# Side-chain recognition at the molybdopterin synthase sulfur carrier subunit

The target is the molybdopterin synthase sulfur carrier subunit from Actinomycetota.

Target sequence: MIDVRLYAHLSSASNRGPAEFQVEACPGLTVRDVATQAGIAPEAVYIVMINNDRADLDAALADGDRLGLFPAVSGG

Starting minibinder sequence: SEEEQMALTIQLLRLLMQIEAATTKREIRRLKRQIERTSRKLRAVLAELPHAPGRGHALMVLRLNREGIAAAEQ

Structure prediction before any mutation:
């Protein structure tokens, strides 16, 4: 399982209820896939963090990963 | 500099994820000190760059870290 945390208004924009949820790890799963499955447009994500390191939308996810998604701030 | 602003912002996001995962009071206290120190540096940089792009995001990250400390200390 991959632990996902949506920060700030990304939690409101998603099709998931809670700001924290888990997804099943599978071969080839990317951050972009997870965001898309949660109903979050990739362009709404400004910063991706995996296991305390900055990553990007094309980064692969593995079982046991902690994923944090941080939004763009409008006007900026 | 704008590079320093971004670097401090990323450091705070790293610390936020760490304090949310922390399980001991000792670890929480250590992370709180690091967050407070890094937050002071970011606020100083923001004061030097009042019109830099990304200011709103940096202010949001400062708020998220303050909330993260409070949650961890509950």
């Amino acid at each position: 399982m991959i632990d996902v945390r949506l920060y700030a208004h990304l939690s409101s924009a998603s099709n998931r209820g809670p700001a924290e949820f888990q997804v099943e790890a599978c071969p080839g799963l990317t951050v972009r896939d997870v965001a898309t499955q949660a109903g979050i447009a990739p362009e709404a994500v400004y910063i991706v963090m995996i296991n305390n390191d900055r990553a990007d939308l094309d980064a692969a996810l593995a079982d046991g990963d902690r994923l944090g998604l941080f939004p763009a701030v409008s006007g900026g | 500099s704008e590079e320093e602003q971004m670097a401090l912002t990323i450091q705070l996001l790293r610390l936020l994820m760490q304090i949310e995962a922390a399980t001991t009071k000792r670890e929480i206290r250590r992370l709180k000190r690091q967050i407070e120190r890094t937050s002071r540096k970011l606020r100083a940089v923001l004061a030097e760059l009042p019109h830099a792009p990304g200011r709103g995001h940096a202010l949001m990250v400062l708020r998220l870290n303050r909330e993260g400390i409070a949650a961890a200390e509950q």

All structures and outcomes here are computed rather than measured, with each change in binding reflecting how a structure prediction model rates the variant's interface.

## Step 1: I10T/L13D

In the binder's first helix, Ile10 rests against target Ile47 and Arg54, and Leu13 against target Ile47, Met49 and Phe70. Replacing them with threonine and aspartate is predicted to impair binding severely, so the starting sequence remains the working design.

The variant cannot be placed reliably on the target. Burying a carboxylate among nonpolar side chains is a likely cost, although the threonine may also contribute.

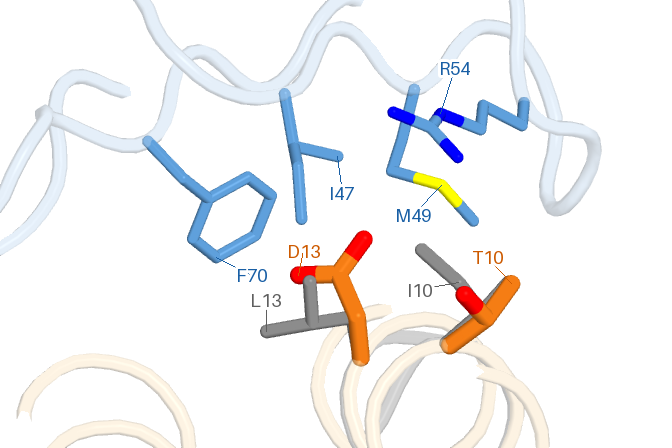
I10T and L13D, laid onto the earlier design's pose near target Ile47, Met49, Arg54 and Phe70, with old side chains gray, new ones orange and target residues blue. Each close-up shows one of several predicted models, with close polar atoms joined by dashes; the text follows the consensus of the predictions, so the two can differ.

## Step 2: L16F

Binder Leu16, further along helix 1, lies against target Tyr7. With phenylalanine here, the variant scores below the working design, and leucine stays.

No dependable binding geometry emerges, so there are no contacts to explain the result. A rigid ring may fit beside Tyr7 less easily than leucine does.

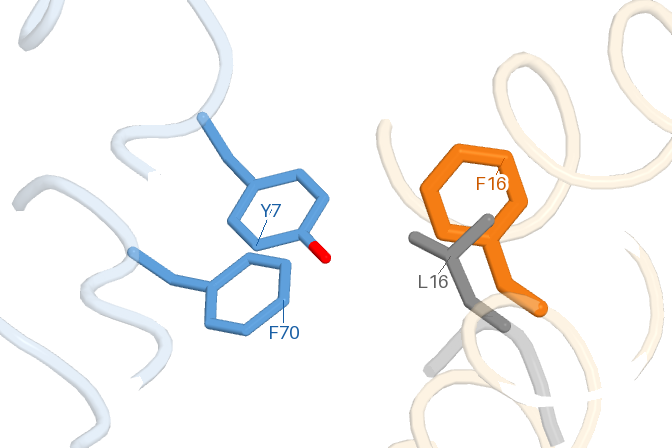
L16F beside target Tyr7 and Phe70.

## Step 3: G54I/H57F

Binder Gly54 lies in a loop without lasting target contact, while His57 in helix 3 meets target Tyr46, Ile47 and Val73. With isoleucine and phenylalanine in their places, computed binding goes up sharply, and both mutations enter the working design.

Phe57 keeps the histidine's partners and also reaches target Phe70, whereas Ile54 only grazes Tyr46. Elsewhere, binder Glu20 settles against target Arg5. A nonpolar ring plausibly suits this hydrophobic patch better than imidazole, but this step alone cannot divide the credit.

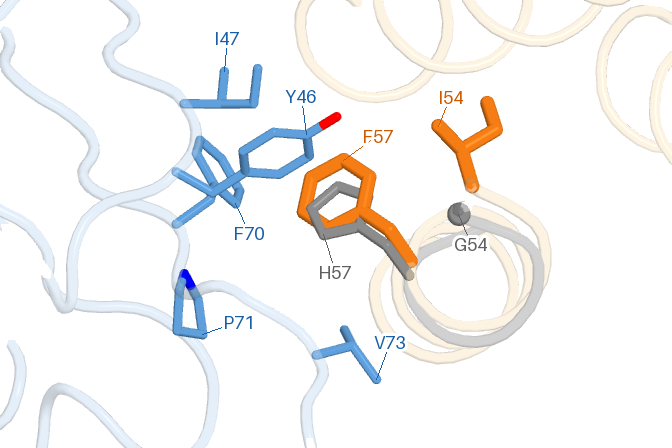
H57F and G54I with target Tyr46, Ile47, Phe70, Pro71 and Val73.

## Step 4: M17W

Met17 in binder helix 1 touches target Met49 and Arg66, and its backbone forms a hydrogen bond with that arginine. Tryptophan is computed to be unfavorable and is not kept.

The indole hydrogen-bonds to target Tyr7 and spreads over Met49, Asn51, Arg66, Leu67 and Gly68. Binder Met6 and Glu20 gain contacts, but binder Leu13, Leu16 and Gln18 part from target Ile47, Tyr7 and Asn52, respectively. The bulky ring appears to make room for itself at its neighbors' expense.

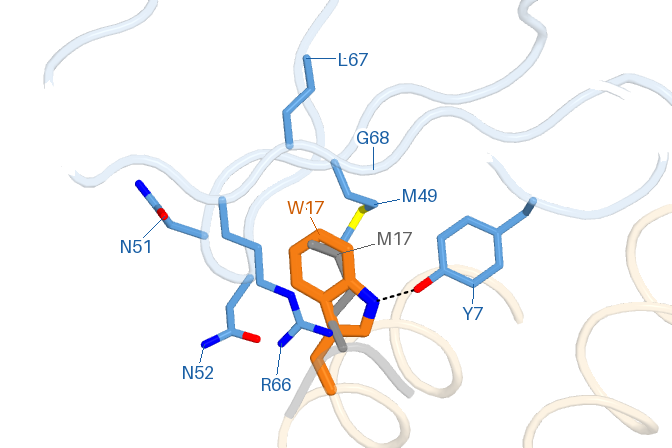
M17W among target Tyr7, Met49, Asn51, Asn52, Arg66, Leu67 and Gly68.

## Step 5: E20Q/M60Q

Glu20 in binder helix 1 lies against target Arg5 and Tyr7, forming a salt bridge with the first and a hydrogen bond with the second. Met60 in helix 3 covers target Pro71 and Val73. Changing both to glutamine gives a much poorer predicted binder, which is set aside.

Gln20 retains the hydrogen bond and still touches Arg5, but without the salt bridge, and Gln60 reaches only Val73. The cost could come from the lost charge pair, from a polar amide on a nonpolar surface, or from both.

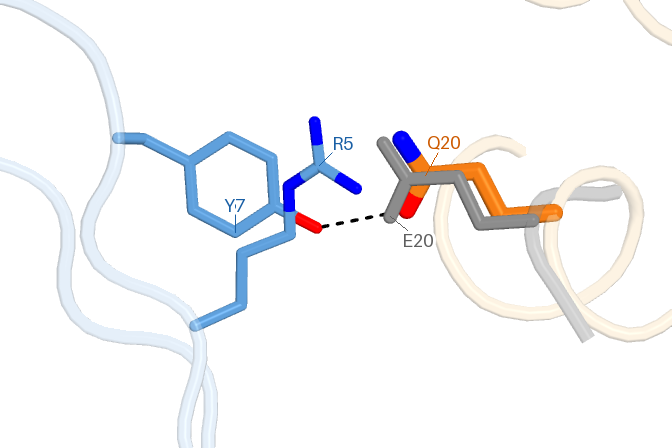
E20Q next to target Arg5 and Tyr7.

## Step 6: L16N/F57L

In the working design, Leu16 contacts target Tyr7 and Phe70, and Phe57 contacts target Tyr46, Ile47, Phe70 and Val73. The variant with asparagine and leucine scores far below it, and neither mutation is retained.

Its position on the target is uncertain. Both mutations remove nonpolar surface around target Phe70, which probably matters, though their effects cannot be separated.

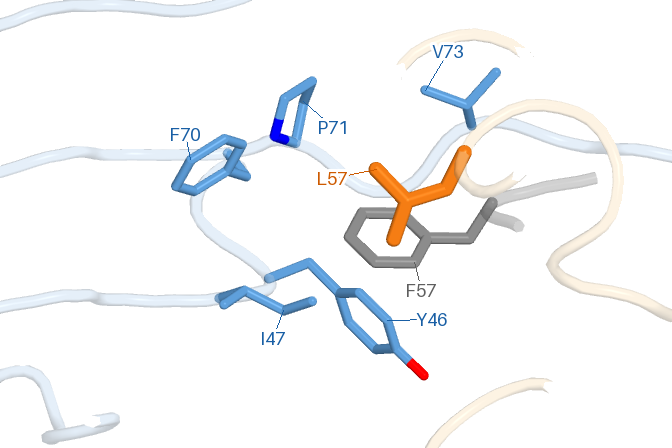
F57L with target Tyr46, Ile47, Phe70, Pro71 and Val73.

## Step 7: R14M/I54F

Arg14 in binder helix 1 lies along target Asn52 and hydrogen-bonds to its backbone, while binder Ile54 brushes target Tyr46. With methionine and phenylalanine substituted, computed binding goes down steeply, and the working design stands.

Met14 still touches Asn52, but its side chain cannot donate a hydrogen bond. Phe54 makes fuller contact with Tyr46. The missing bond is a plausible cause, but the larger loop residue may also be at fault.

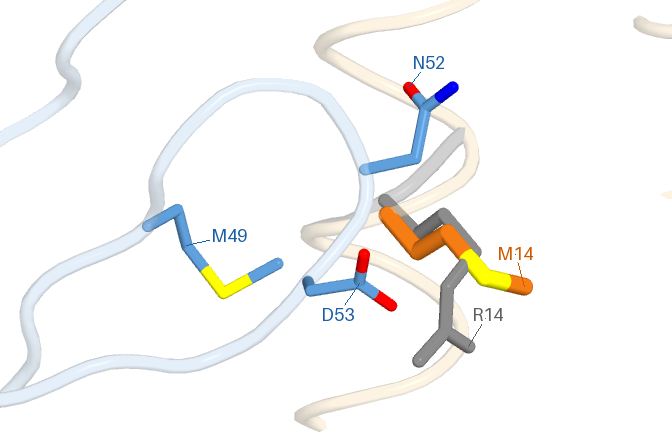
R14M near target Met49, Asn52 and Asp53.

## Step 8: R14N

Binder Arg14, the partner of target Asn52, now changes alone to the shorter, neutral asparagine. The mutation is predicted to impair binding and is dropped.

Asn14 preserves the hydrogen bond to the target backbone but no longer lies along Asn52. Binder Gln18 also leaves that residue, while Met17 gains contact with it. The bond alone thus seems insufficient, and arginine's length or charge probably counts too.

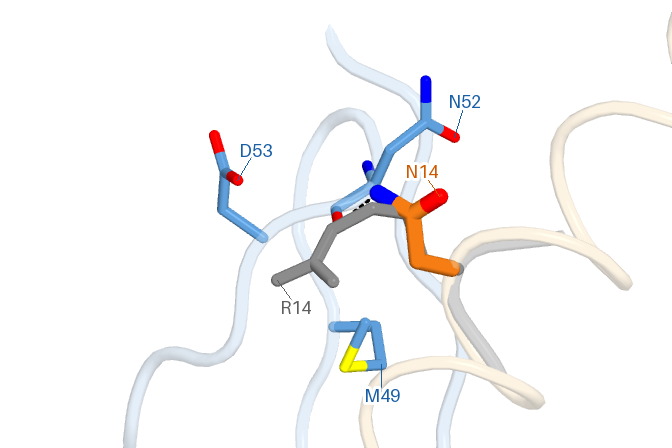
R14N near target Met49, Asn52 and Asp53.

## Step 9: M6F/A52S

Met6, early in binder helix 1, makes only glancing contact with target Tyr46 and Arg54, and the binder's loop residue Ala52 has no regular partner. Phenylalanine and serine at these positions give a better predicted binder, which becomes the working design.

Phe6 rests on target Ile47 and Arg54, and binder Met60 gains contact with target Ala8. Ser52 stays out of the interface, so the ring's added packing is the likelier explanation, although it is not tested alone.

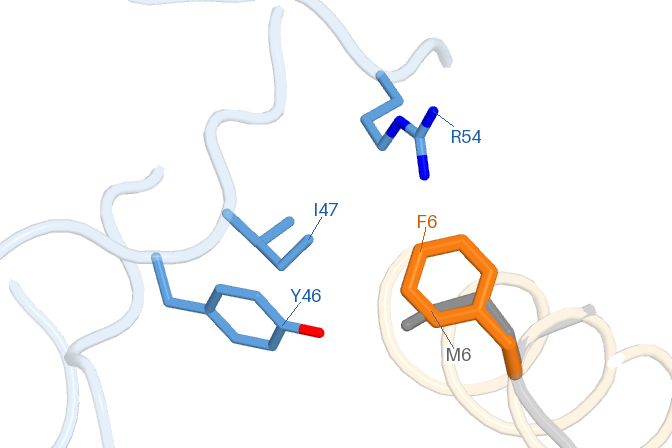
M6F with target Tyr46, Ile47 and Arg54.

## Step 10: F57H

Binder Phe57, seated among target Tyr46, Ile47, Phe70 and Val73, returns to the original histidine. The reversal is computed to be strongly unfavorable, so phenylalanine remains.

His57 touches only Tyr46. Binder Phe6 also picks up that tyrosine, but binder Leu13, Gln18 and Glu20 lose packing against target Met49, Asn52 and Arg5, respectively. This single mutation establishes the importance of Phe57 in the predictions and suggests that it helps seat helix 1 as well.

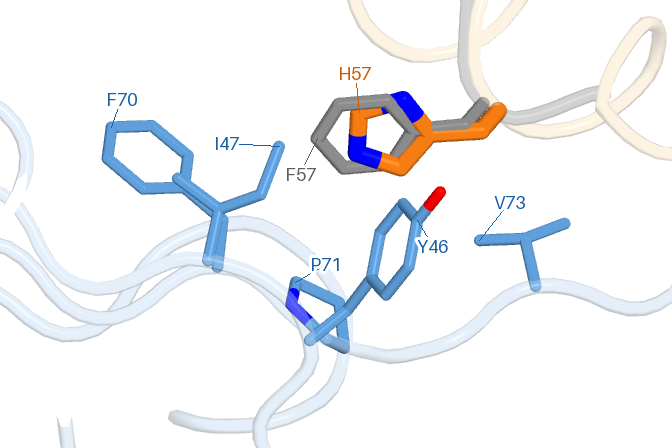
F57H with target Tyr46, Ile47, Phe70, Pro71 and Val73.

## Step 11: E20W/R63E

Binder Glu20 pairs with target Arg5 and hydrogen-bonds to Tyr7, whereas Arg63 in helix 3 has no persistent target contact. With tryptophan and glutamate in their places, computed binding is essentially unchanged, and neither is adopted.

Trp20 lies across target Asp3, Val4, Arg5, Arg66 and Leu67. Binder Ala21 now meets Arg66, while binder Met17 gains target Gly68 and loses its backbone bond to Arg66. Broad packing may compensate for the lost polar interactions, though an offsetting effect of Glu63 cannot be excluded.

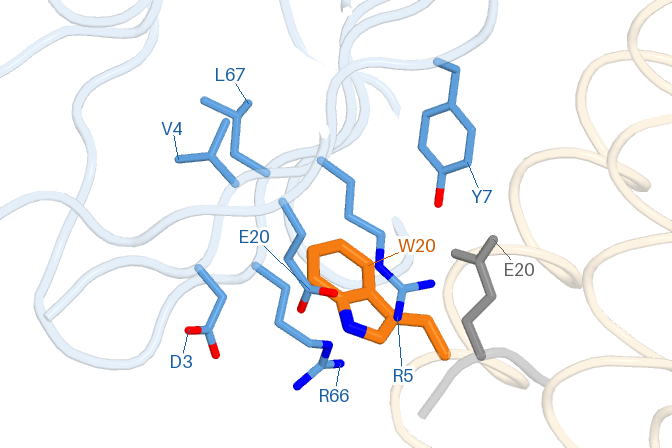
Binder mutation E20W with target Asp3, Val4, Arg5, Tyr7, Arg66 and Leu67.

## Step 12: I54G

The binder's loop residue Ile54, which skims target Tyr46, reverts to glycine. The variant scores about level with the working design, which keeps isoleucine.

Gly54 makes no sustained contact, so the light touch on Tyr46 appears dispensable. Together with step 10, this assigns the gain in step 3 mainly to H57F.

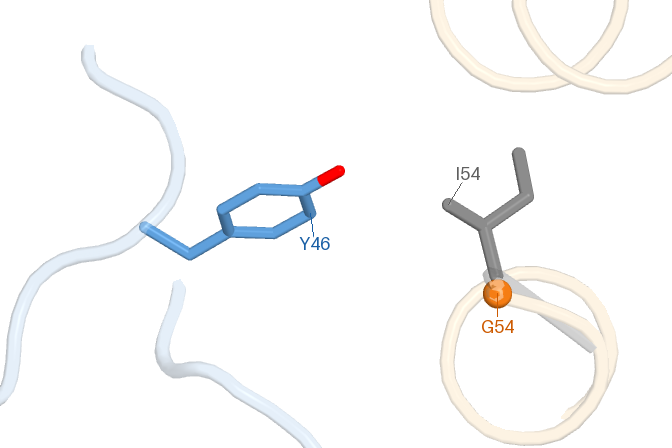
I54G beside target Tyr46.

## Step 13: L13M

Binder Leu13 sits on target Ile47, Met49 and Phe70. With unbranched methionine there, computed binding goes down, and the mutation is discarded.

Met13 holds Ile47 and Phe70 but loses Met49. Binder Met17 gains target Gly68, and binder Glu20 loses packing against target Arg5. Hydrophobicity alone seems not to suffice, and a compact, branched side chain may fit better than a long, flexible one.

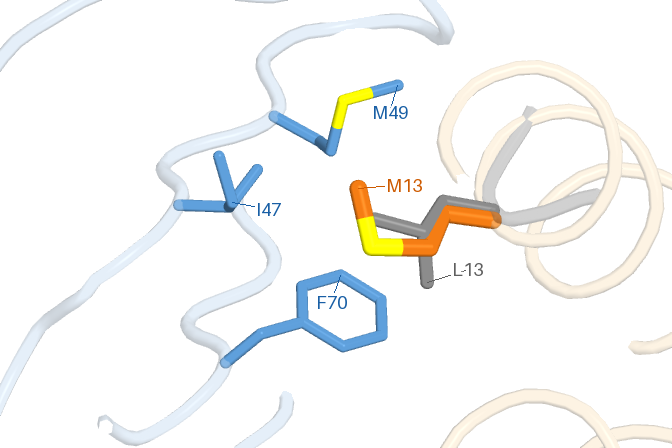
L13M against target Ile47, Met49 and Phe70.

## Step 14: F57D

Aspartate replaces binder Phe57 amid target Tyr46, Ile47, Phe70 and Val73. The result is a far poorer predicted binder and is not carried forward.

Asp57 touches Tyr46 and Val73 and hydrogen-bonds to the Val73 backbone, but reaches neither Ile47 nor Phe70. Binder Phe6 and Leu13 also lose target Ile47 and Met49, respectively. The new bond probably cannot repay the lost packing and the cost of drawing a charge out of water.

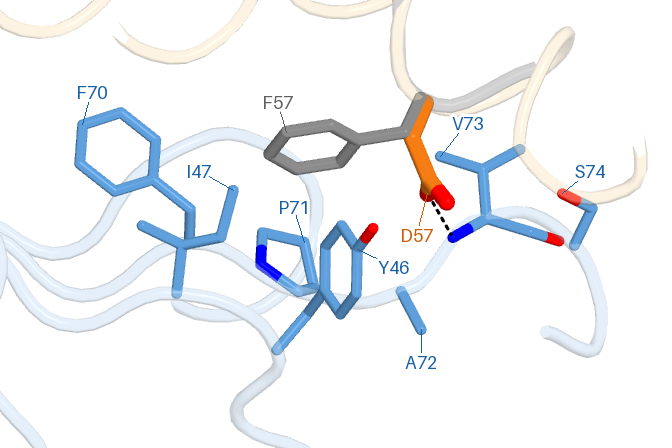
F57D with target Tyr46, Ile47 and the stretch from Phe70 to Ser74.

## Step 15: F6Y/R14K

Binder Phe6 lies on target Ile47 and Arg54, and binder Arg14 engages target Asn52. The conservative changes to tyrosine and lysine are together predicted to impair binding, leaving the working design as it is.

Tyr6 trades the ring's packing for a hydrogen bond to Arg54, while Lys14 leaves Asn52 for target Met49. Either shift could be responsible, since neither replacement reproduces the contacts of its close chemical relative.

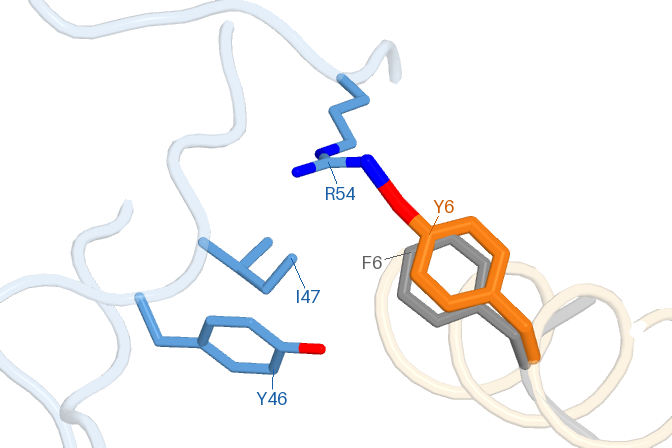
F6Y with target Tyr46, Ile47 and Arg54.

## Step 16: I10K/L64V

Binder Ile10 touches target Ile47, and Leu64 in helix 3 leans on target Tyr7 and Phe70. The combination of lysine and valine is computed to be highly unfavorable and is rejected.

The model finds no trustworthy arrangement of the complex. Lysine would bring a positive charge beside nonpolar Ile47 and near target Arg54, while valine may be too short to reach the aromatic rings. Both explanations are conjectural.

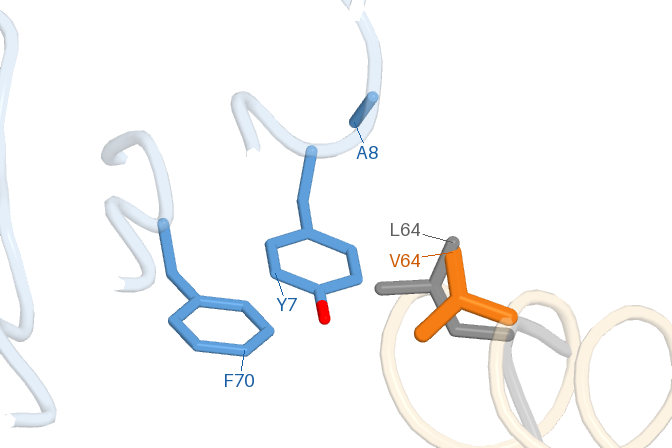
L64V near target Tyr7, Ala8 and Phe70.

## Step 17: F6E/L64I

Binder Phe6, on target Ile47 and Arg54, becomes glutamate, and binder Leu64, on target Tyr7 and Phe70, becomes isoleucine. Computed binding falls a long way, so both earlier residues stay.

Glu6 forms a salt bridge with Arg54 but gives up Ile47, and binder Ile10 gains contact with Arg54. Because Ile64 keeps the leucine's partners, the lost ring is the more visible suspect, though altered branching at position 64 could also contribute.

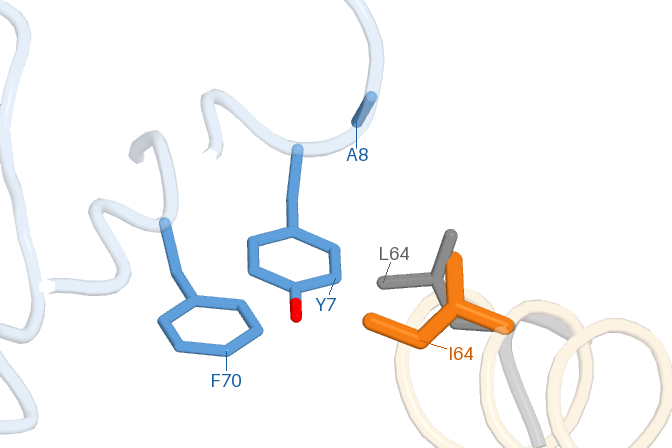
L64I near target Tyr7, Ala8 and Phe70.

## Step 18: L13I

Binder Leu13, in contact with target Ile47, Met49 and Phe70, changes to its isomer isoleucine. The variant scores above the working design and replaces it.

Ile13 keeps Met49 and Phe70 but not Ile47, and binder Met17 stops packing against target Arg66 while retaining its backbone bond. These losses do not explain the gain, which may come from a subtler match of shape.

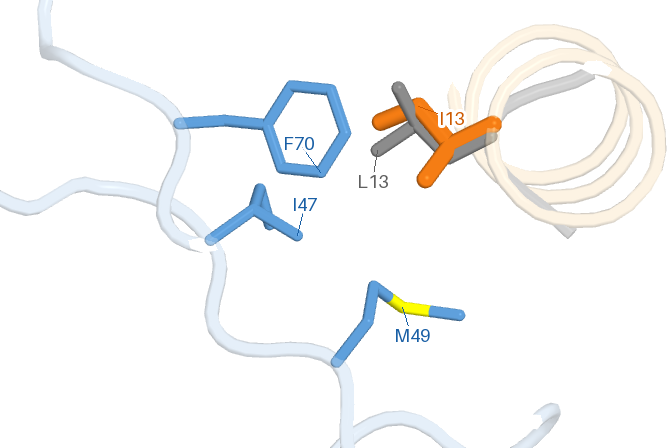
L13I against target Ile47, Met49 and Phe70.

## The design with M6F/L13I/A52S/G54I/H57F

The best design overall combines the mutations of steps 3, 9 and 18. It is a far better predicted binder than the starting sequence, and its interface is modelled with confidence.

Final sequence: SEEEQFALTIQLIRLLMQIEAATTKREIRRLKRQIERTSRKLRAVLAELPHSPIRGFALMVLRLNREGIAAAEQ

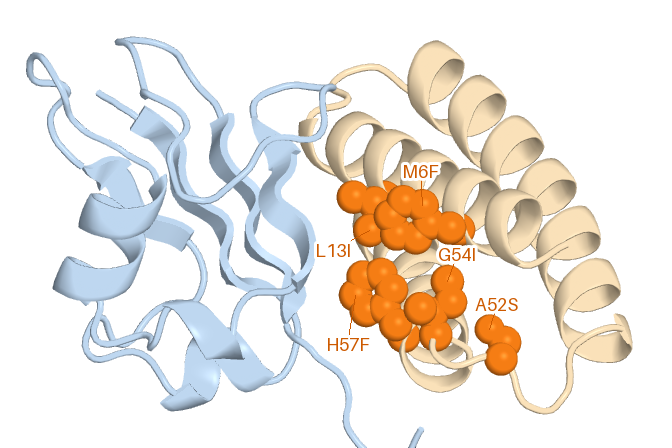
The whole final complex, with the target pale blue, the binder pale orange and the side chains changed by M6F/L13I/A52S/G54I/H57F as orange spheres.

## What the target asks of a binder

The predictions favor nonpolar side chains from helices 1 and 3 over the target's strand residues Tyr7, Tyr46, Ile47, Met49 and Phe70. The clearest preference is for phenylalanine at binder position 57, where histidine and aspartate fare much worse. Position 13 favors isoleucine over leucine, and leucine over methionine. Binder Leu16 and Met17 are preferred to the aromatic replacements tried. Phe6, Ile10, Met60 and Leu64 complete the binder's nonpolar face, although their support comes only from paired mutations.

Among polar contacts, the predictions favor binder Arg14, which both lies along target Asn52 and bonds to its backbone. Binder Glu20 suits target Arg5 and Tyr7, though tryptophan is tolerated alongside R63E. Loop position 54 accepts glycine or isoleucine about equally.

The changes to avoid, by these predictions, are charged or polar groups on the nonpolar face, aromatic bulk at positions 16 and 17, and new hydrogen bonds or salt bridges that come at the price of existing packing.